# Fitting a minibinder to a Saccharopolyspora DUF3558 protein

An isoleucine on a loop of the target, a DUF3558 domain-containing protein from Saccharopolyspora, meets a cluster of hydrophobic side chains from a 65-residue minibinder. Next to it, a binder strand crosses the target's sheet. All structures and outcomes here are computed, and none is measured.

Target sequence: MRNRSVGLATGIAMAVSLTACSGSGADTEPTTQPTQAHASPEINNPKDASRAELCQLLPADAAQSLGLNATGEKEDTPKIDPNISDACWWRASDGSGAGVALSVINGSITEYQRNKTLFTDYQELDIAGHPAVRGNRGTPLEDGYCDLYLATSDHQILHAHSNINADGKTDPCGLAQKALEASIPTLPAAK

Starting binder: SVDSAALEAAGYRLFLVRYIKKRGNDRFEWPFLYPGPADNSPEEVKALIIEILGGMPPDDEIEVV

Co-folded model of the target and the binder:
């Protein structure tokens, strides 16, 4: 008999039981630290992508298994923001012009999460045990492009941009995610 | 790296910038968050970026939101 549940609310519940009642409390704890509005995502095994050679970010065997050339091509990033590295571009081996680019951003994934309204296509993901964001200004399946942002550490993002020939059926976000899954285990640990 | 709370206190916000490089059939895109004055329009931020670059290559594009 659960007679002391909500019915006792008048006496005790006014101050305390509401807090306790709402809490099965396990997986719904919104904030657990003194940091600002929301806790930063936890990064259990931080990595430092900037310590890897840019065109080694995706292993050659992994690139080939994804239908990409084994060797990437460096693309100079426009010098707008020094926090954005140059990119390495792995082209599809079929000559289609499809491919995946990887680059490093000195920034926090929490800024992408706080600014999610800038993306019309937005999802928070876990990729290779790391917090990640899918953030696009279109419909990846229809457009054939996808951007994924993976937190390697509190201050670093590995960005994947995929481009495929859009056919309304093949998901470019799947390609970008597989590239990140292949890259992350190869990166040096963040110190 | 950029902290939204510190930016807002200084009168800035993050814009989404997409730099699009086109070469023949190749299209490559660098999207990133970029701090600009909060009272600027996306068009004003785009103009600042073009000034930083010293102009635009003829086939390249910038989008700002």
């Amino acid at each position: 008999m659960r007679n002391r549940s909500v019915g006792l609310a008048t006496g005790i519940a006014m101050a305390v039981s509401l807090t306790a009642c709402s809490g099965s409390g396990a997986d719904t704890e919104p904030t657990t630290q003194p940091t600002q509005a929301h806790a930063s995502p936890e990064i259990n095994n931080p990595k430092d992508a900037s310590r890897a050679e840019l065109c080694q970010l995706l292993p050659a065997d992994a690139a080939q298994s994804l239908g990409l050339n084994a060797t990437g091509e460096k693309e100079d990033t426009p010098k707008i923001d020094p926090n954005i590295s140059d990119a390495c571009w792995w082209r599809a081996s079929d000559g289609s012009g499809a491919g995946v680019a990887l680059s490093v951003i000195n920034g926090s994934i929490t800024e992408y999460q706080r600014n999610k309204t800038l993306f019309t296509d937005y999802q928070e993901l876990d990729i290779a045990g790391h917090p990640a964001v899918r953030g696009n200004r279109g419909t990846p399946l229809e457009d054939g492009y996808c951007d994924l942002y993976l937190a390697t550490s509190d201050h670093q993002i590995l960005h994947a941009h995929s481009n495929i020939n859009a056919d309304g059926k093949t998901d470019p976000c799947g390609l970008a995610q597989k590239a990140l899954e292949a890259s992350i285990p190869t990166l040096p640990a963040a110190k | 790296s950029v902290d939204s709370a510190a930016l807002e206190a200084a009168g800035y916000r993050l814009f989404l910038v997409r730099y699009i490089k086109k070469r023949g059939n190749d299209r490559f895109e660098w999207p990133f968050l970029y701090p600009g004055p909060a009272d600027n329009s996306p068009e004003e931020v785009k103009a600042l970026i073009i000034e930083i670059l010293g102009g635009m290559p003829p086939d390249d594009e910038i989008e700002v939101v």

Each trial makes substitutions in the parent, the best binder so far, and is judged against it.

## The binder's central strands

Problem: Binder L16, on the first strand, rests against target L118, F119 and R137, while P31, on the second, meets target D147 and H159. What do L16F and P31L together do to predicted binding?

Solution: It becomes much weaker. The binder shifts, F16 keeps only target L118, and L31 moves to target F119. Two larger side chains may crowd this patch, though neither is tested alone.

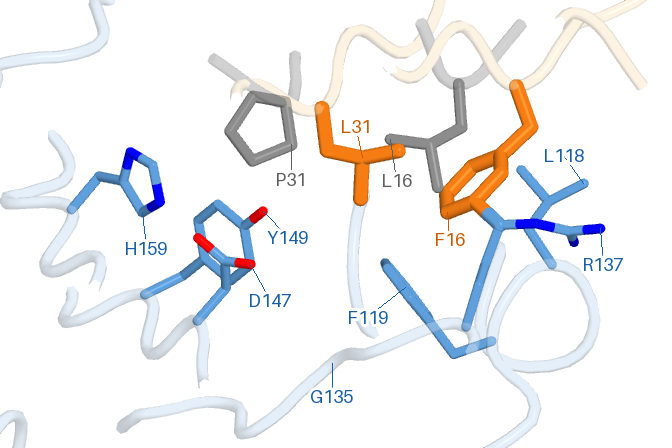
L16F and P31L near target L118, F119, D147 and H159, with old side chains gray, new ones orange and target residues blue. The close-ups each come from a single predicted structure, whose polar contacts are dashed; the discussion ignores those that don't recur across predictions.

Problem: Binder R18 grazes target R137, which neighboring L16 also touches. Is predicted binding gained or reduced with L16N and R18L?

Solution: Reduced. In a shifted pose, N16 hydrogen-bonds to the backbone of target L118 and retains R137, while L18 stays marginal. Both replacements of L16 lose target F119, suggesting that leucine fits here, although each comes with a second substitution.

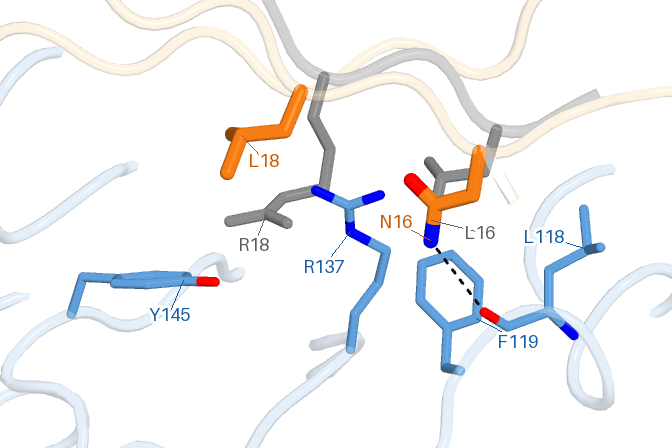
L16N and R18L near target L118, F119 and R137.

Problem: On the second strand, binder R27 lies against and hydrogen-bonds to target Y145, with a backbone hydrogen bond to N163. Binder Y34 touches target I80, the loop isoleucine. Is the R27D, Y34D variant predicted to bind more strongly than the parent?

Solution: No, far more weakly. No reliable pose emerges, so new contacts cannot be read. Short, charged aspartates are probably poor substitutes for long side chains lying against aromatic and hydrophobic surfaces.

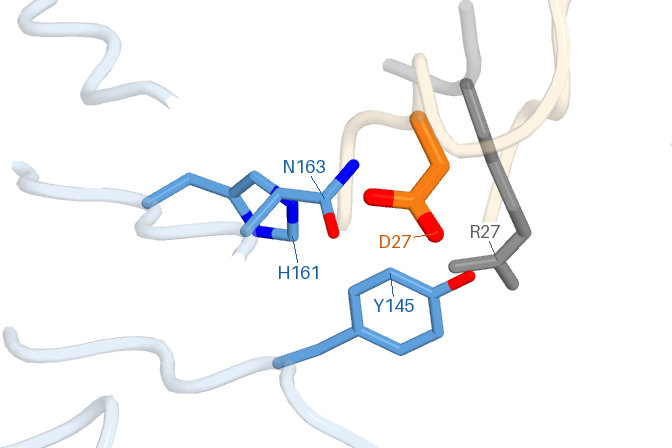
R27D, laid onto the parent's pose, near target Y145, H161 and N163.

## The amino terminus and first strand

Problem: Near the amino terminus, binder D3 forms a salt bridge with target R114 but sits close to the like charge of E111. Binder A5, in the first helix, has no steady contact. If the budget covers only predicted improvements, does D3E with A5G qualify?

Solution: It doesn't; predicted binding is flat. E3 loses the salt bridge and only brushes target E111, and G5 stays clear. Losing an attraction may be offset by easing a repulsion.

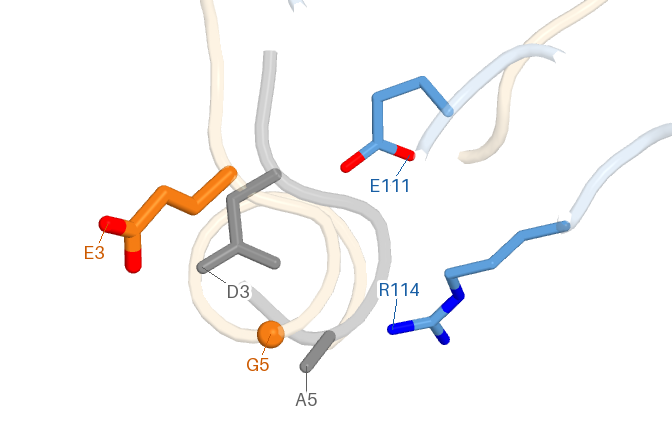
D3E and A5G with target E111 and R114.

Problem: Binder R18 hardly reaches target R137, and I49, in the second helix, leans on target I80. How do R18W and I49V affect predicted binding?

Solution: It weakens. W18 spreads over target F119, N136, R137 and D147, and V49 still touches I80. However, the pose shifts: binder L16 and V65 lose target R137, and binder P31 loses target D147. The bulky ring may win its contacts by displacing existing ones, though the smaller valine could also contribute.

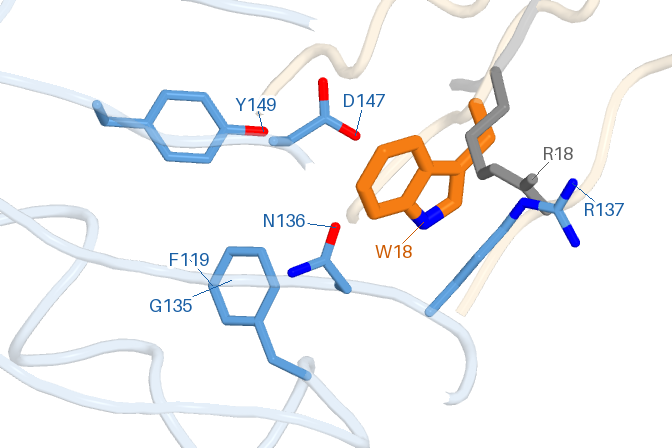
R18W among target F119, N136, R137 and D147.

Problem: Binder L14, on the first strand, touches N115 in a target helix. Does L14Y gain or lose predicted binding?

Solution: It gains, and this variant becomes the parent. Y14 reaches target E111 as well as N115. Binder L33 adds contact with target N115 and a backbone hydrogen bond to Y112, while binder Y19 picks up target I80. The longer, flat side chain probably covers the helix better and helps seat its neighbors.

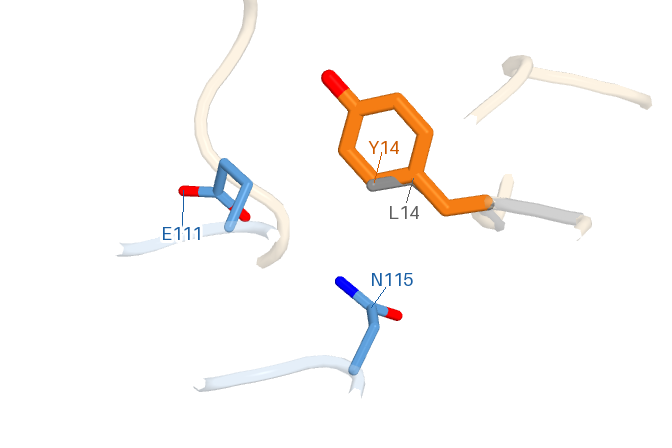
L14Y beside target E111 and N115, with the old binder laid onto the new pose.

## Around the hairpin turn

Problem: Binder D26, at the start of the second strand, forms a salt bridge with target R91. Is the D26E variant a stronger predicted binder than the parent?

Solution: No, equivalent. E26 keeps the bridge and lies against target R91 and G97, while binder N25 hydrogen-bonds to the target backbone at G95 and S96. Binder K21 loses its bridge to target E75 and binder Y19 leaves target I80, so gains and losses may cancel.

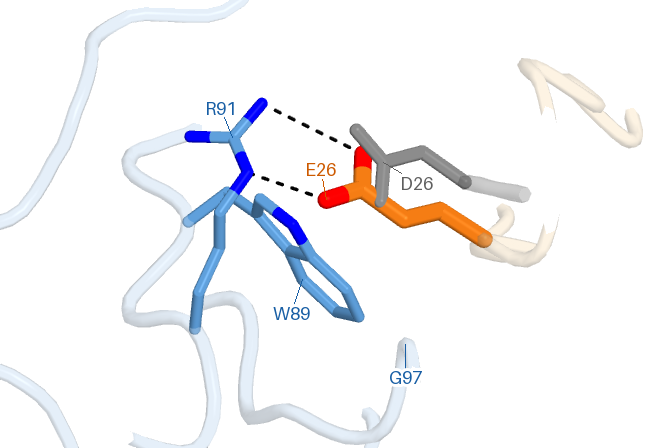
D26E near target W89, R91 and G97.

Problem: Binder K21, on the first strand, pairs with target E75, as binder D26 does with target R91. Does K21R with D26E earn a place on a budget reserved for predicted gains?

Solution: It doesn't; predicted binding stays level. R21 bridges to target E75 and hydrogen-bonds to the backbone of D76, and E26 repeats its earlier contacts. The pose shifts, and binder W30 loses target D76 and A87. Extra polar bonds apparently only make up for lost packing.

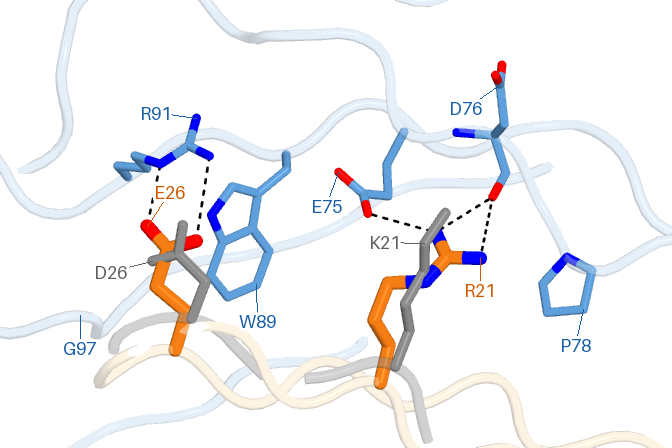
K21R and D26E near target E75, D76 and R91.

## The second helix, second strand and connecting loop

Problem: In the binder's second helix, E44 has no steady target contact and I52 skims target K79. What follows for predicted binding from E44Y and I52L?

Solution: It becomes weaker. Y44 stays clear and L52 reaches target I80. Binder L53 loses target P78, and binder L33 loses target N115 and its hydrogen bond to Y112. Repacking the helix may unsettle these contacts, but neither substitution is isolated.

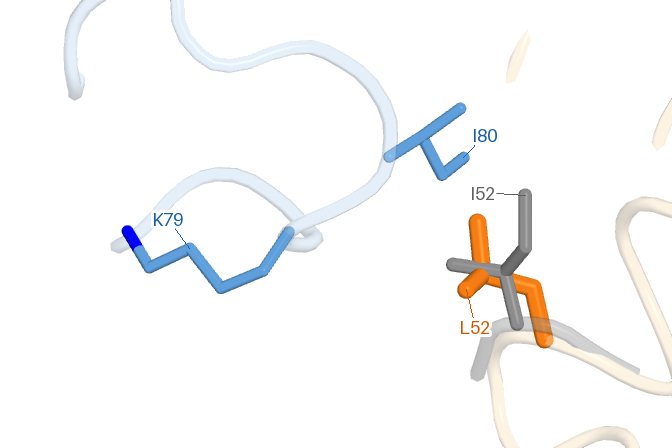
I52L beside target K79 and I80.

Problem: On the second strand, binder W30 covers target E75, D76, T77, P78 and A87 and hydrogen-bonds to T77. Is predicted binding gained or reduced with W30F?

Solution: Neither; it is essentially unchanged. F30 keeps only target T77 and P78, and its ring cannot donate the hydrogen bond. The tryptophan's extra contacts seem to matter less than their extent suggests.

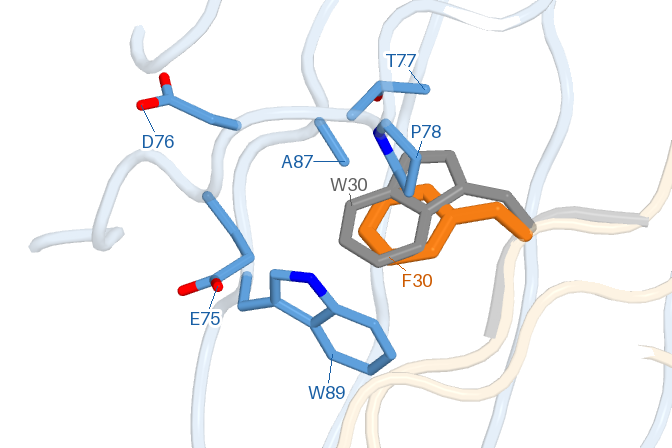
W30F near target T77, P78 and A87, with the old binder laid onto the new pose.

Problem: Binder E29 rests on target H161, close to the like charge of D147. Does E29G make a stronger predicted binder?

Solution: No, an equivalent one. G29 makes a backbone hydrogen bond to target H161, while binder W30 loses its bond to target T77. Relief from repulsion may be balanced by lost packing and a more flexible strand.

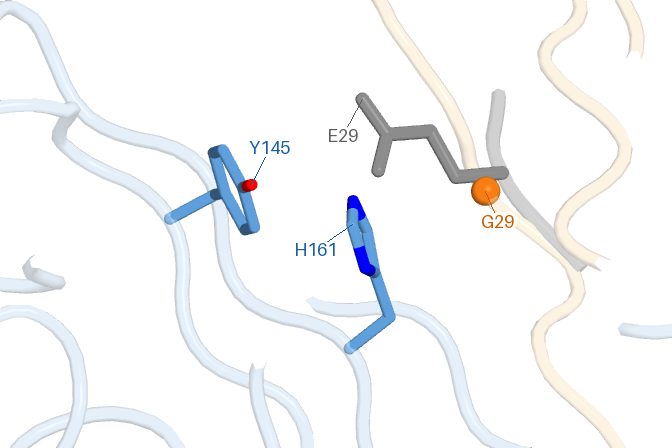
E29G near target Y145 and H161.

Problem: Binder A38 sits in a loop without steady target contact. With funds only for predicted improvements, does A38L qualify?

Solution: It doesn't; predicted binding is flat. L38 makes no steady contact either, so the added hydrophobic surface presumably has nothing on the target to cover.

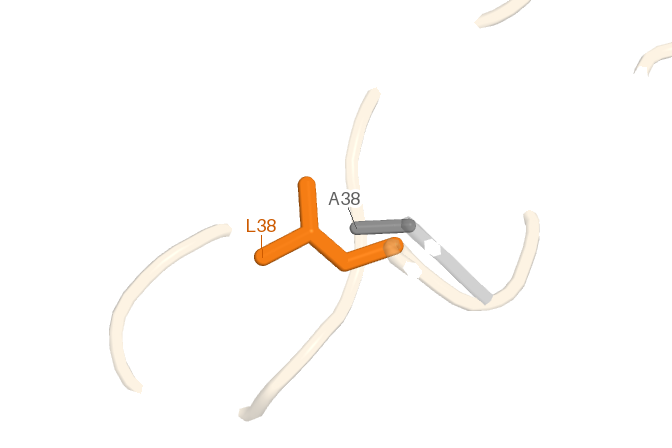
A38L, with no target residue close enough to be drawn.

Problem: Binder W30 lies along the target from E75 to P78 and touches A87. What consequence does W30Q have for predicted binding?

Solution: Essentially none. In a shifted pose, Q30 touches target T77 and I84 and hydrogen-bonds to T77, S103 and the backbone of S85. This pocket offers both polar and hydrophobic partners, which may explain why tryptophan, phenylalanine and glutamine fare alike.

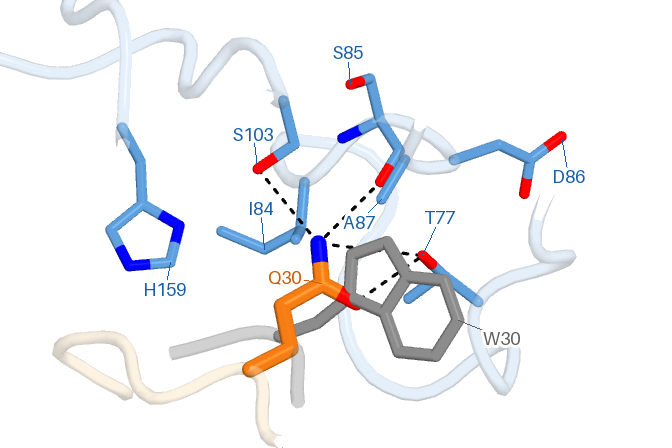
W30Q among target T77, I84, S85 and S103.

Problem: Binder D26 pairs with target R91, and binder P31 sits against target D147 and H159. Do D26E and P31A together raise or lower predicted binding?

Solution: They raise it, and both join L14Y in the new parent. A31 makes a backbone hydrogen bond to target Y149. E26 keeps its bridge to target R91, touches G97, and both contacts and hydrogen-bonds to W89.

Since D26E alone is neutral, the gain probably comes from P31A or from the combination. Alanine restores the backbone NH that proline lacks, without the bulk of the leucine tried earlier.

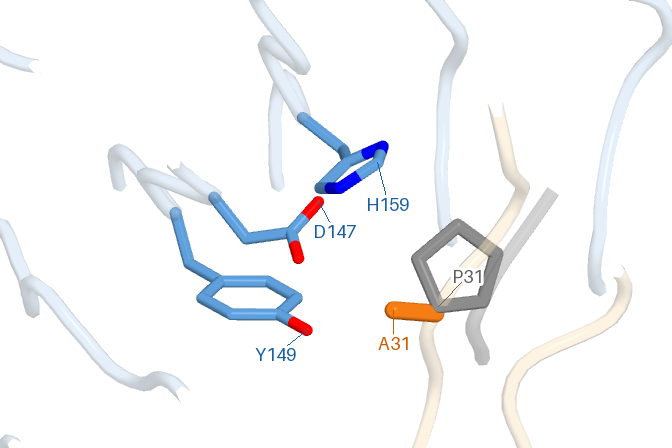
P31A near target D147, Y149 and H159.

## Along the first strand

Problem: Binder F15 only grazes target L118, while binder Y19 lies against target P78 and I80. Is the F15V, Y19T variant predicted to outdo the parent?

Solution: No, it is weaker. V15 remains marginal, T19 keeps target P78 but loses I80, and binder E26 loses target W89. Threonine may be too short to span the loop, although removing the ring at position 15 could also disturb the binder's own packing.

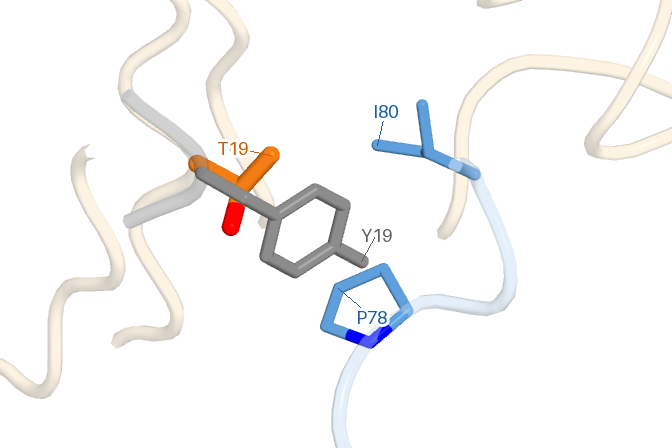
Y19T beside target P78 and I80.

Problem: Binder Y12 makes slight contact with target L8. If only predicted gains are worth paying for, does Y12W qualify?

Solution: It doesn't; predicted binding holds level. W12 has no steady target contact, so the larger ring appears to find nothing useful.

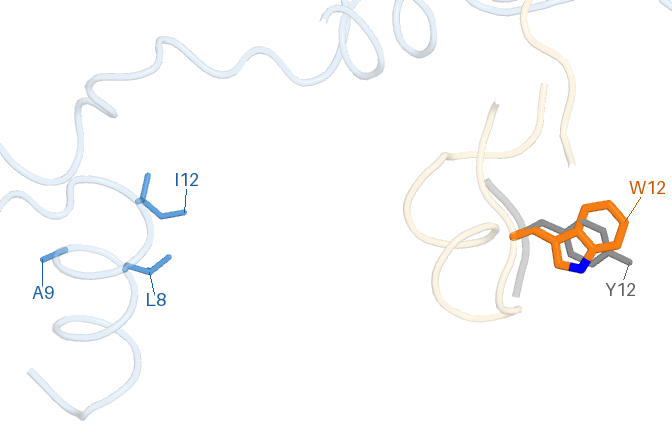
Y12W near target L8, A9 and I12.

Problem: The parent still has Y12, just brushing target L8. What does Y12E do to predicted binding?

Solution: It stays about the same. E12 makes no steady contact, and binder S4 loses a hydrogen bond to target N115. With both a larger ring and an acid tolerated, position 12 looks peripheral.

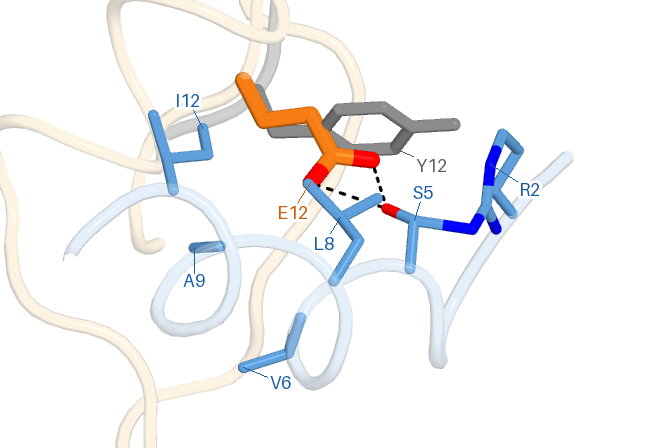
Y12E near target R2, L8 and I12.

## The resulting interface

The best design carries L14Y, D26E and P31A. It is predicted to bind far better than the starting binder, with a confidently modelled interface.

Final binder: SVDSAALEAAGYRYFLVRYIKKRGNERFEWAFLYPGPADNSPEEVKALIIEILGGMPPDDEIEVV

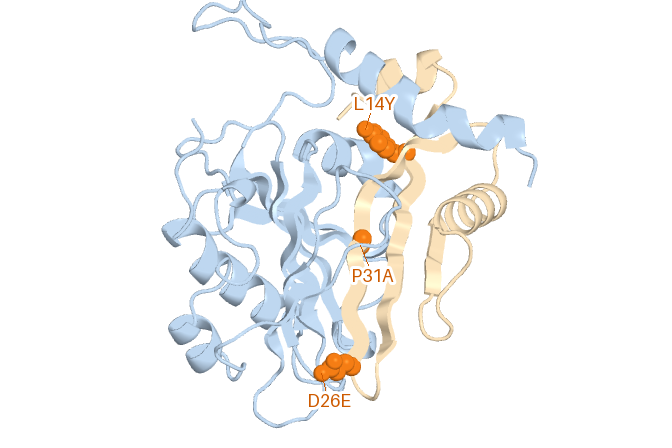
The whole final complex, with the target pale blue, the binder pale orange and side chains that differ from the start as orange spheres.

The predictions favor hydrophobic cover for the target loop around P78 and I80, supplied by binder Y19, F32, Y34, I49 and L53. The target helix suits tyrosine at binder position 14, against E111 and N115, and leucines at binder positions 16 and 33.

Across the target's sheet, they favor a small residue at binder position 31 with its backbone free to bond to target Y149, together with glutamate at 26 reaching target W89 and R91. Binder R27 lies on target Y145 and F28 on target W89, while positions 12, 29, 30 and 38 tolerate the changes tried.

On the evidence of paired substitutions, the predictions argue against extra bulk at binder positions 16, 18 and 31, a polar residue at 16, aspartates at 27 and 34, smaller side chains at 15 and 19, and E44Y with I52L. New contacts seem to offer little when they displace existing ones.